The starting design was a 90-residue helical minibinder, set against a DUF2249 domain-containing protein with its first and third helices supplying most of the contacts.

Target sequence: MSHNCSHPVISEGVYPFDARGVAKRFRHAAIFGALDALHPGETMRFCNDHDPLPLLSQINGHFGASVRIEYVQRNPGEIVIDFKVLT

Starting design: GEEDDDDDDDDEEIERLAMELMRLAKEYKESGSEEAAEEARSVMREIVDRLKARDDGDDGESVREFYTFLESVAQVSPEFAPIFAEFLSS

Co-folded model of the target and the binder:
Amino acid sequence: MSHNCSHPVISEGVYPFDARGVAKRFRHAAIFGALDALHPGETMRFCNDHDPLPLLSQINGHFGASVRIEYVQRNPGEIVIDFKVLT
Amino acid sequence: GEEDDDDDDDDEEIERLAMELMRLAKEYKESGSEEAAEEARSVMREIVDRLKARDDGDDGESVREFYTFLESVAQVSPEFAPIFAEFLSS
Repeated sequence: MSHNCSHPVISEGVYPFDARGVAKRFRHAAIFGALDALHPGETMRFCNDHDPLPLLSQINGHFGASVRIEYVQRNPGEIVIDFKVLT
Repeated sequence: GEEDDDDDDDDEEIERLAMELMRLAKEYKESGSEEAAEEARSVMREIVDRLKARDDGDDGESVREFYTFLESVAQVSPEFAPIFAEFLSS
């Protein structure tokens, strides 16, 4: 069996982005630049160690309806959020 | 304000340059503009220069953080890798 249904990244154009390894001064550019470069239907799977409420507000304000935000995991210290590009 | 921290001003400029880098990289990805690619490389060099000047050019940590940023972006959009190649291969 070449694929496993527990591996959603392969089948959905889901691209991981680990904010924990990106310095704060570069995060805005990385996240917004990468989201702006993704095609409709593609997803950035954002991983962070903190709930990034200010970032989510900025993304919603900038992209609005063109990007859908959905928590995949919201455990203390392990936050995973999908930013799906819709348009 | 009464804040006179020059380092904070330089961080804002680095953030601005990083956003400009991403704009130029997208332009290259969409149009193949070699002018955009050259400008992006110039922006990347300016970022590195500013990071080195912050610590008298001896702090590899700041420059490594920039390289990590480039790597993270290239994982999401591999078409950016050619613009970043000079820095990713060093």

The binder's I14, A18, I47, F66 and F69 surrounded target F26, while its M19, M22, V73 and V76 covered an alanine-rich helical surface. Binder D11 and E65 formed salt bridges with target R25, and binder K26 with target D36. All structures and binding effects here came from computer models, not measurements.

The first design, E65→K/F66→I, replaced a glutamate that met target A23 and R25 and a phenylalanine resting against target F26. It was predicted to be very damaging, and no reliable binding arrangement emerged. Lysine may have repelled the arginine, or isoleucine may have been a poor substitute for the ring.

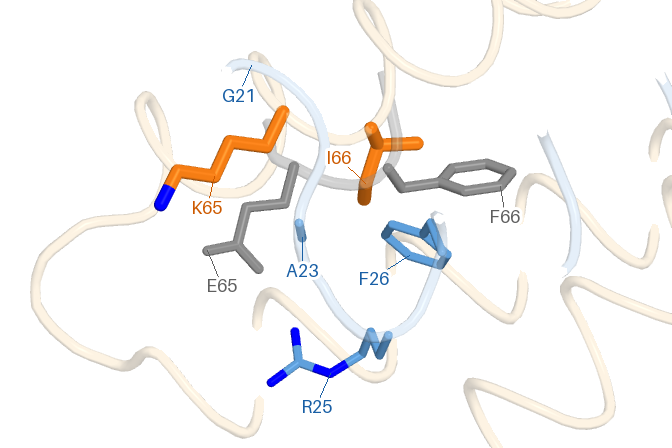
E65→K/F66→I near target A23, R25 and F26, with old side chains in gray, new ones in orange and target residues in blue. These views use one predicted model apiece and draw its polar contacts as dashes; the text goes by what most predictions agree on, which may be fewer bonds.

E15→Q/E65→W changed the same glutamate and another that only grazed target R25. By the model, this design was much less likely to bind. Q15 brushed target R25 and H28, and W65 kept the contact with target A23 but lost the salt bridge. Removing two negative charges near an arginine probably contributed.

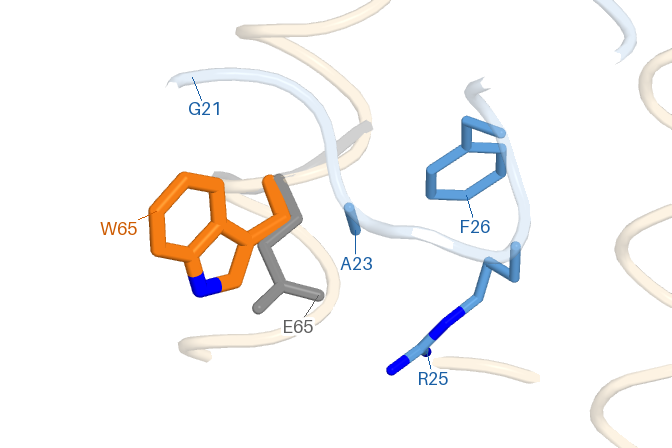
E65→W beside target A23 and R25.

In E15→P/F69→L, the marginal E15 changed along with a ring that spanned target F26, A29 and A30. The pair was predicted to be harmful. L69 no longer reached target A29, although binder L51 picked up target F26. Reduced coverage could explain this, as could a proline disturbing helix 1.

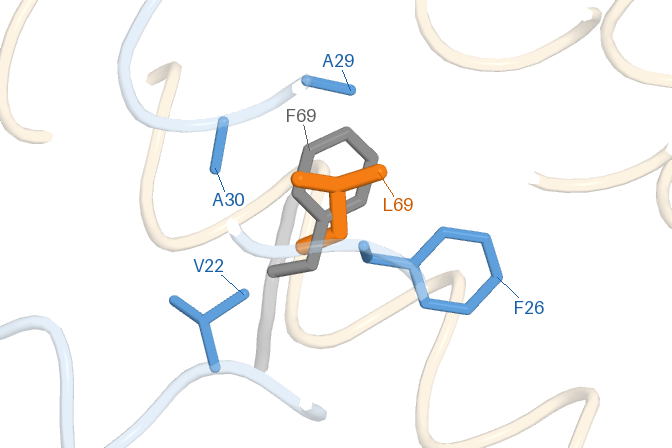
F69→L among target F26, A29 and A30.

K29→R/F69→L repeated that leucine and altered a lysine hydrogen-bonded to the backbone of target A37. Binding became less likely, by the model. R29 kept that bond and added one to target H39, but L69 again fell short of target A29. The recurrence cast suspicion on the leucine without isolating it.

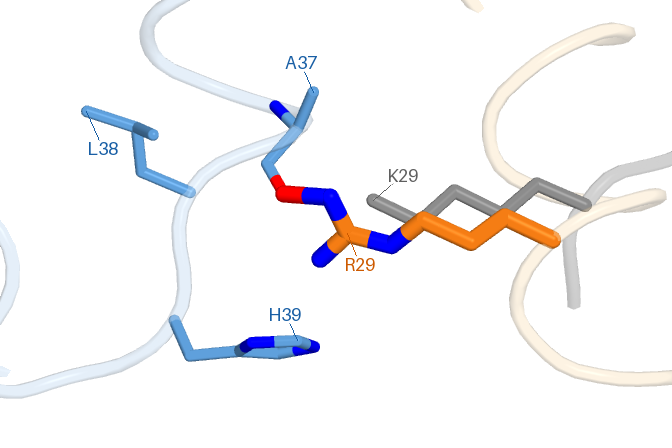
K29→R next to target A37, L38 and H39.

F66→L/S72→D changed the other phenylalanine against target F26 and a serine that skimmed target F17 and V22. The prediction was that this would be damaging. L66 retained its partner, and D72 lay more closely against both of its neighbors. A charge beside nonpolar groups may have been costly, as may the loss of the ring.

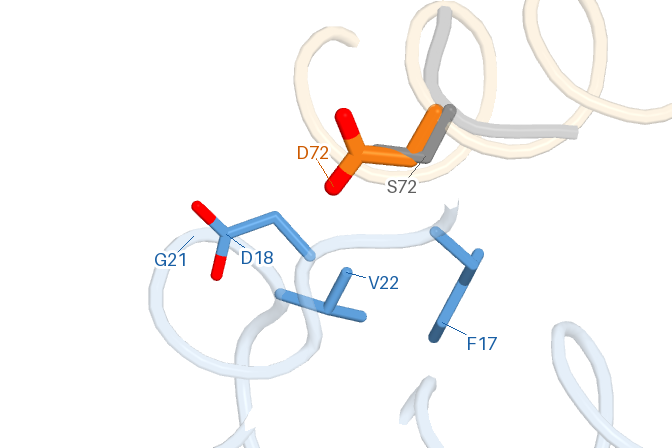
S72→D near target F17, D18 and V22.

D11→M/A18→L/F69→I removed a salt bridge to target R25 and altered two residues bordering target F26. Together they were predicted to be severely harmful. The model could not place the binder with confidence, leaving the lost charge, crowding at position 18 and the missing ring all as possible causes.

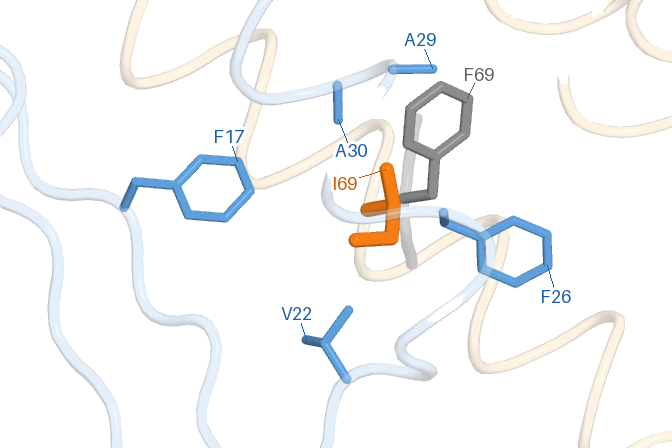
F69→I with target F26, A29 and A30.

Both residues changed in F69→Y/V73→A had touched target A30. This design was far less likely to bind, by the model, and had no dependable pose. Tyrosine would bring a hydroxyl into a nonpolar patch and alanine would leave it less filled, and either could have mattered.

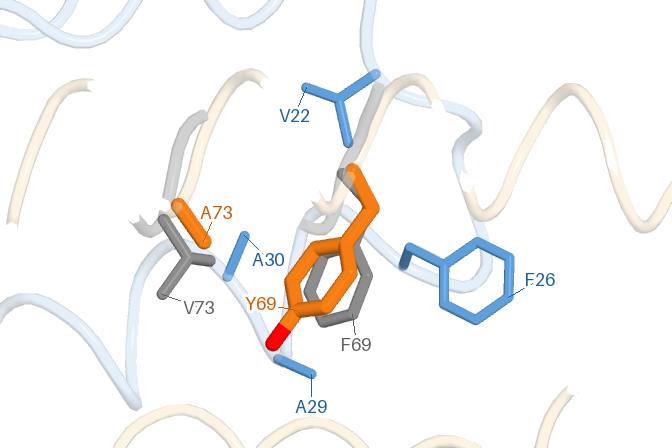
F69→Y/V73→A facing target F26, A29 and A30.

E65→Y/V73→F put aromatic rings in place of the glutamate paired with target R25 and the valine over target A30. The mutations were predicted to be highly damaging, with the complex left uncertain. The charge pair was no longer possible, and phenylalanine may have been too bulky for the valine's space.

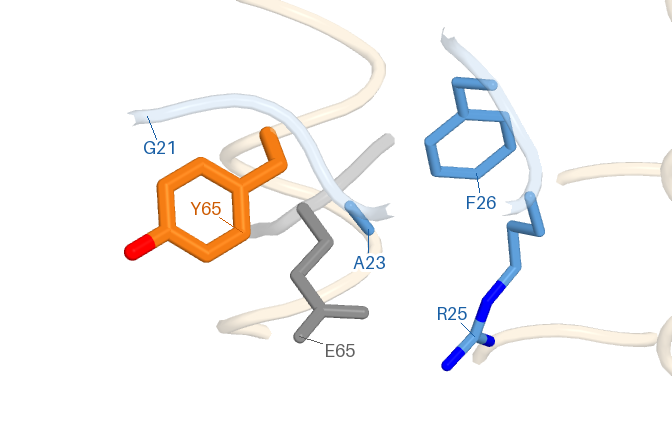
E65→Y near target A23 and R25.

D11→E/R54→A concerned two neighbors of target R25, one bridging to it and one sharing its positive charge. This combination was predicted to be tolerated, with essentially no change. E11 preserved the bridge and A54 made no lasting contact, suggesting that either acid could serve at position 11. The starting sequence remained the working design.

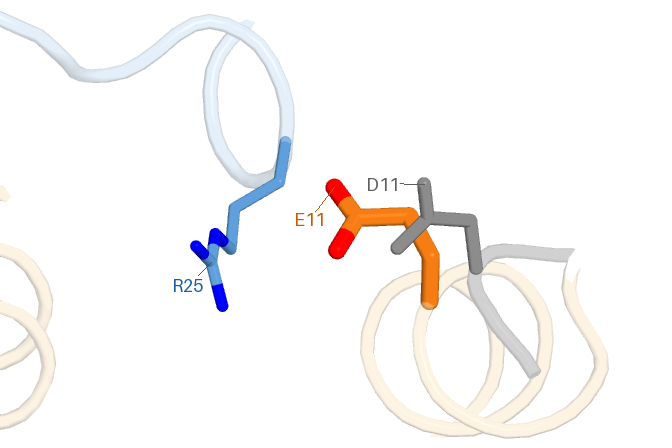
D11→E beside target R25.

E20→R/S77→L changed a residue away from the interface and a loop serine that lightly met target A37. The pair was predicted to be helpful and became the working design. L77 nestled against target A34, A37 and L38, while R20 stayed clear of the target. Covering this nonpolar patch was the likeliest benefit, though leucine was not tried alone.

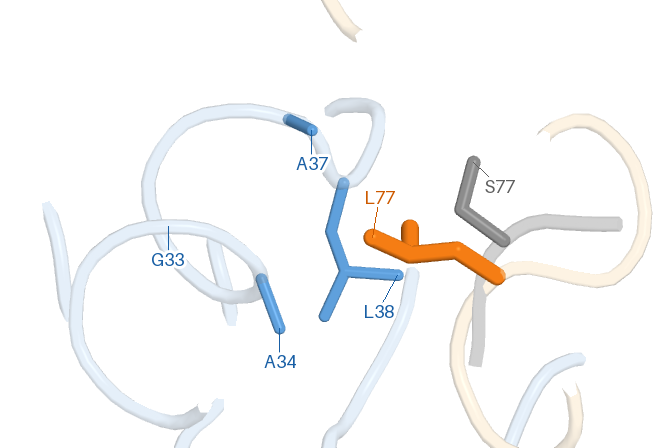
S77→L among target A34, A37 and L38.

On that background, S42→R/R54→H replaced a serine with no regular target contact and the arginine close to target R25. The result was more likely to bind, by the model, and both mutations were carried forward. Neither new residue touched the target consistently. Relief of repulsion was plausible, but the earlier design with alanine at position 54 had shown no gain, so the contacts did not fully explain this one.

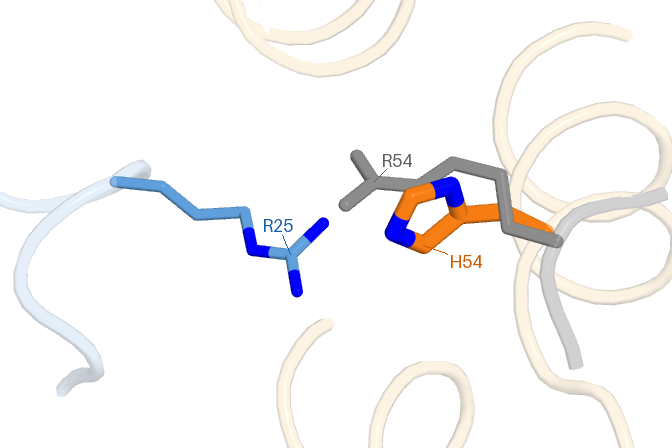
R54→H near target R25.

M19→H/E35→R/Q75→S involved a methionine against target A29, a glutamate outside the interface and a glutamine glancing off target Y15 and P16. Predicted to be advantageous, the trio joined the working design. H19 hydrogen-bonded to target H28 while still touching target A29, S75 bonded to the backbone of target P16, and R35 found no partner. The new bonds may have outweighed the loss of binder E65's salt bridge to target R25.

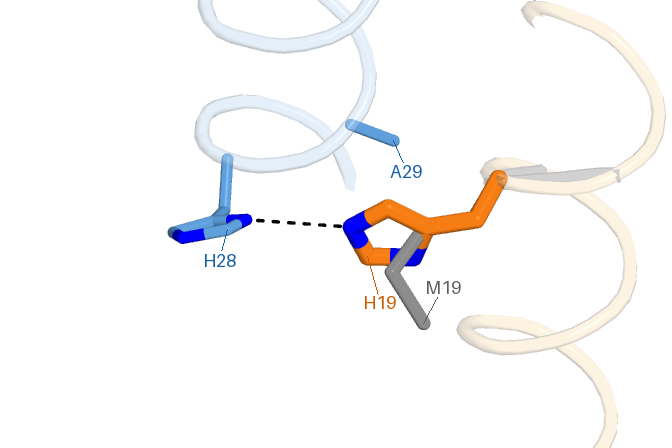
M19→H alongside target H28 and A29.

K26→D/L77→I altered the lysine paired with target D36 and the leucine against target A37 and L38. The model made this design much less likely to bind. Both new residues touched only target A37, and binder K29 lost contact with target A37's side chain and with L38. An acid facing an acid, together with isoleucine's different branching, probably loosened this end of the interface.

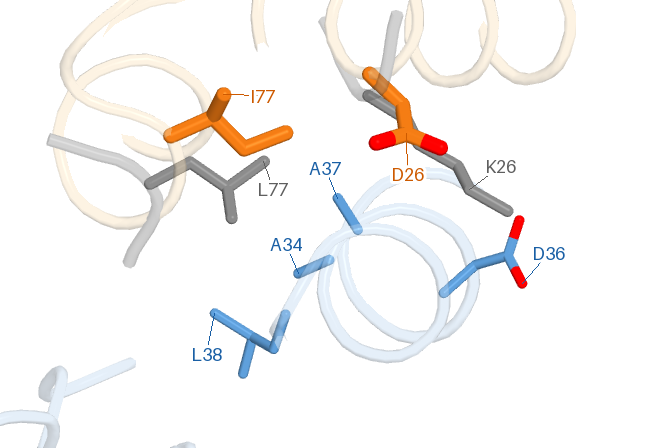
K26→D/L77→I near target D36, A37 and L38.

M22→G/K29→A/F66→L shortened three side chains. M22 had stretched across target A29, A30, G33 and A34, K29 had met target A37, L38 and H39 and bridged to target E42, and F66 had adjoined target F26. The set was predicted to be very harmful and yielded no trustworthy complex. Much contact surface was presumably lost, and glycine also tends to destabilize helices.

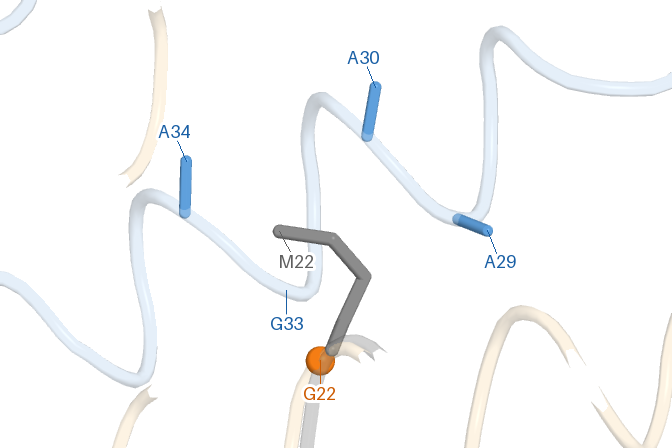
M22→G by target A29, A30, G33 and A34, with the variant laid onto the earlier design's pose.

K26→I/L51→K/F69→M changed the partner of target D36, a leucine at the fringe of target R25 and F26, and the ring against target F26 and A30. The predicted effect was strongly damaging. I26 and M69 each touched an additional target residue, and binder E65 regained its bridge. However, the pairing with target D36 vanished and K51 put a positive charge near target R25, so unfavorable electrostatics may have outweighed the extra contacts.

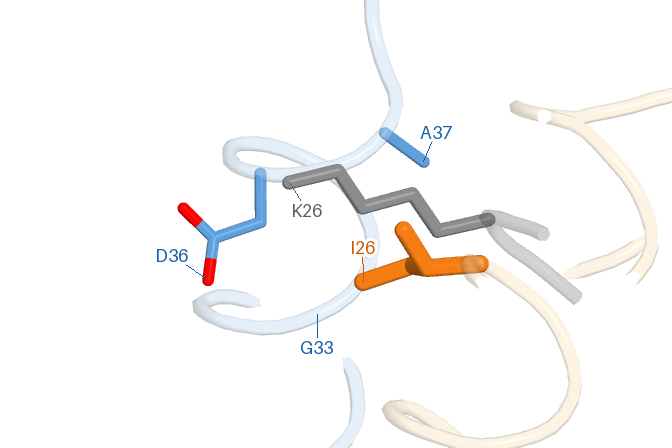
K26→I beside target G33, D36 and A37.

D11→S/F69→L again changed the aspartate bridging to target R25 and the ring over target F26 and A30. By the model, it was less likely to bind than the working design. S11 lost touch with the target, and of the ring's two partners L69 kept only F26. This fitted the earlier hints that the site preferred an acid at 11 and phenylalanine at 69.

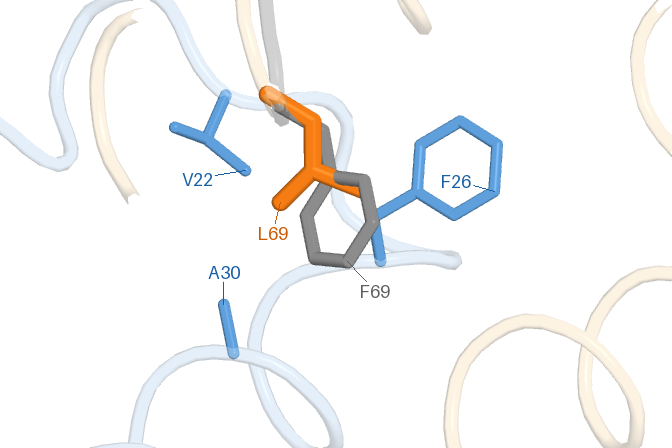
F69→L near target V22, F26 and A30.

A18→Y/K29→M/E65→D replaced the alanine beside target F26, the lysine bridging to target E42 and the glutamate against target A23. These mutations were predicted to be markedly harmful. M29 and D65 made only faint contacts. Y18 reached target F26 and A29, but binder F66 and F69 both lost target F26, suggesting that the large ring had displaced them.

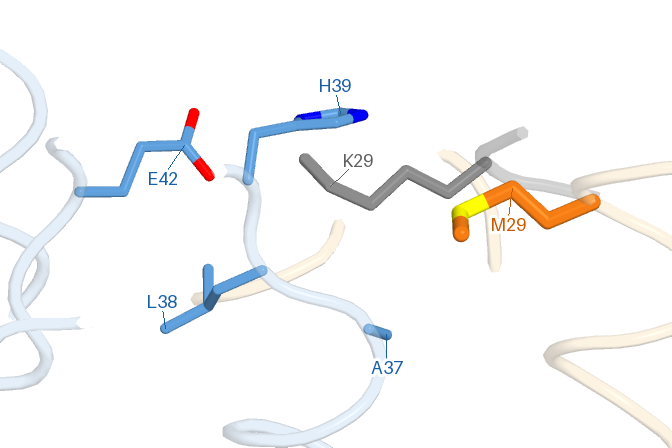
K29→M near target A37, L38, H39 and E42.

The best design overall was therefore the working design carrying M19→H/E20→R/E35→R/S42→R/R54→H/Q75→S/S77→L. By the model, it was far more likely to bind than the starting design, and its interface was predicted with confidence.

Final design: GEEDDDDDDDDEEIERLAHRLMRLAKEYKESGSERAAEEARRVMREIVDRLKAHDDGDDGESVREFYTFLESVASVLPEFAPIFAEFLSS

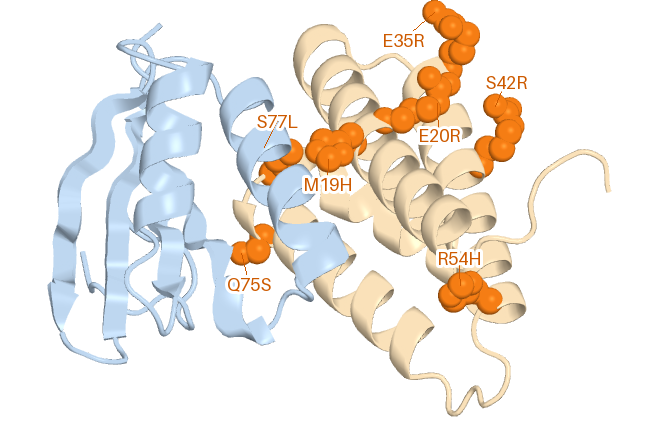
The final complex, with the target in pale blue, the binder in pale orange and side chains that differ from the start as orange spheres.

Mutations always came in groups, so preferences at single positions remained inferences. The predictions favored a close nonpolar fit around target F26, built from binder I14, a small residue at 18 and phenylalanines at 66 and 69. They also favored M22, V76 and L77 over the target's alanine-rich helix and L38, with valine retained at 73. Around this core, the favored binder had an acid at 11 for target R25, lysines at 26 and 29 for target D36 and E42, and hydrogen-bonding H19 and S75 for target H28 and the P16 backbone. Glutamate at 65 was best kept, even though its salt bridge did not persist. The predictions argued against replacing either phenylalanine, adding bulk at 18, stripping the side chain from 22, and placing positive charge near target R25 or negative charge near target D36.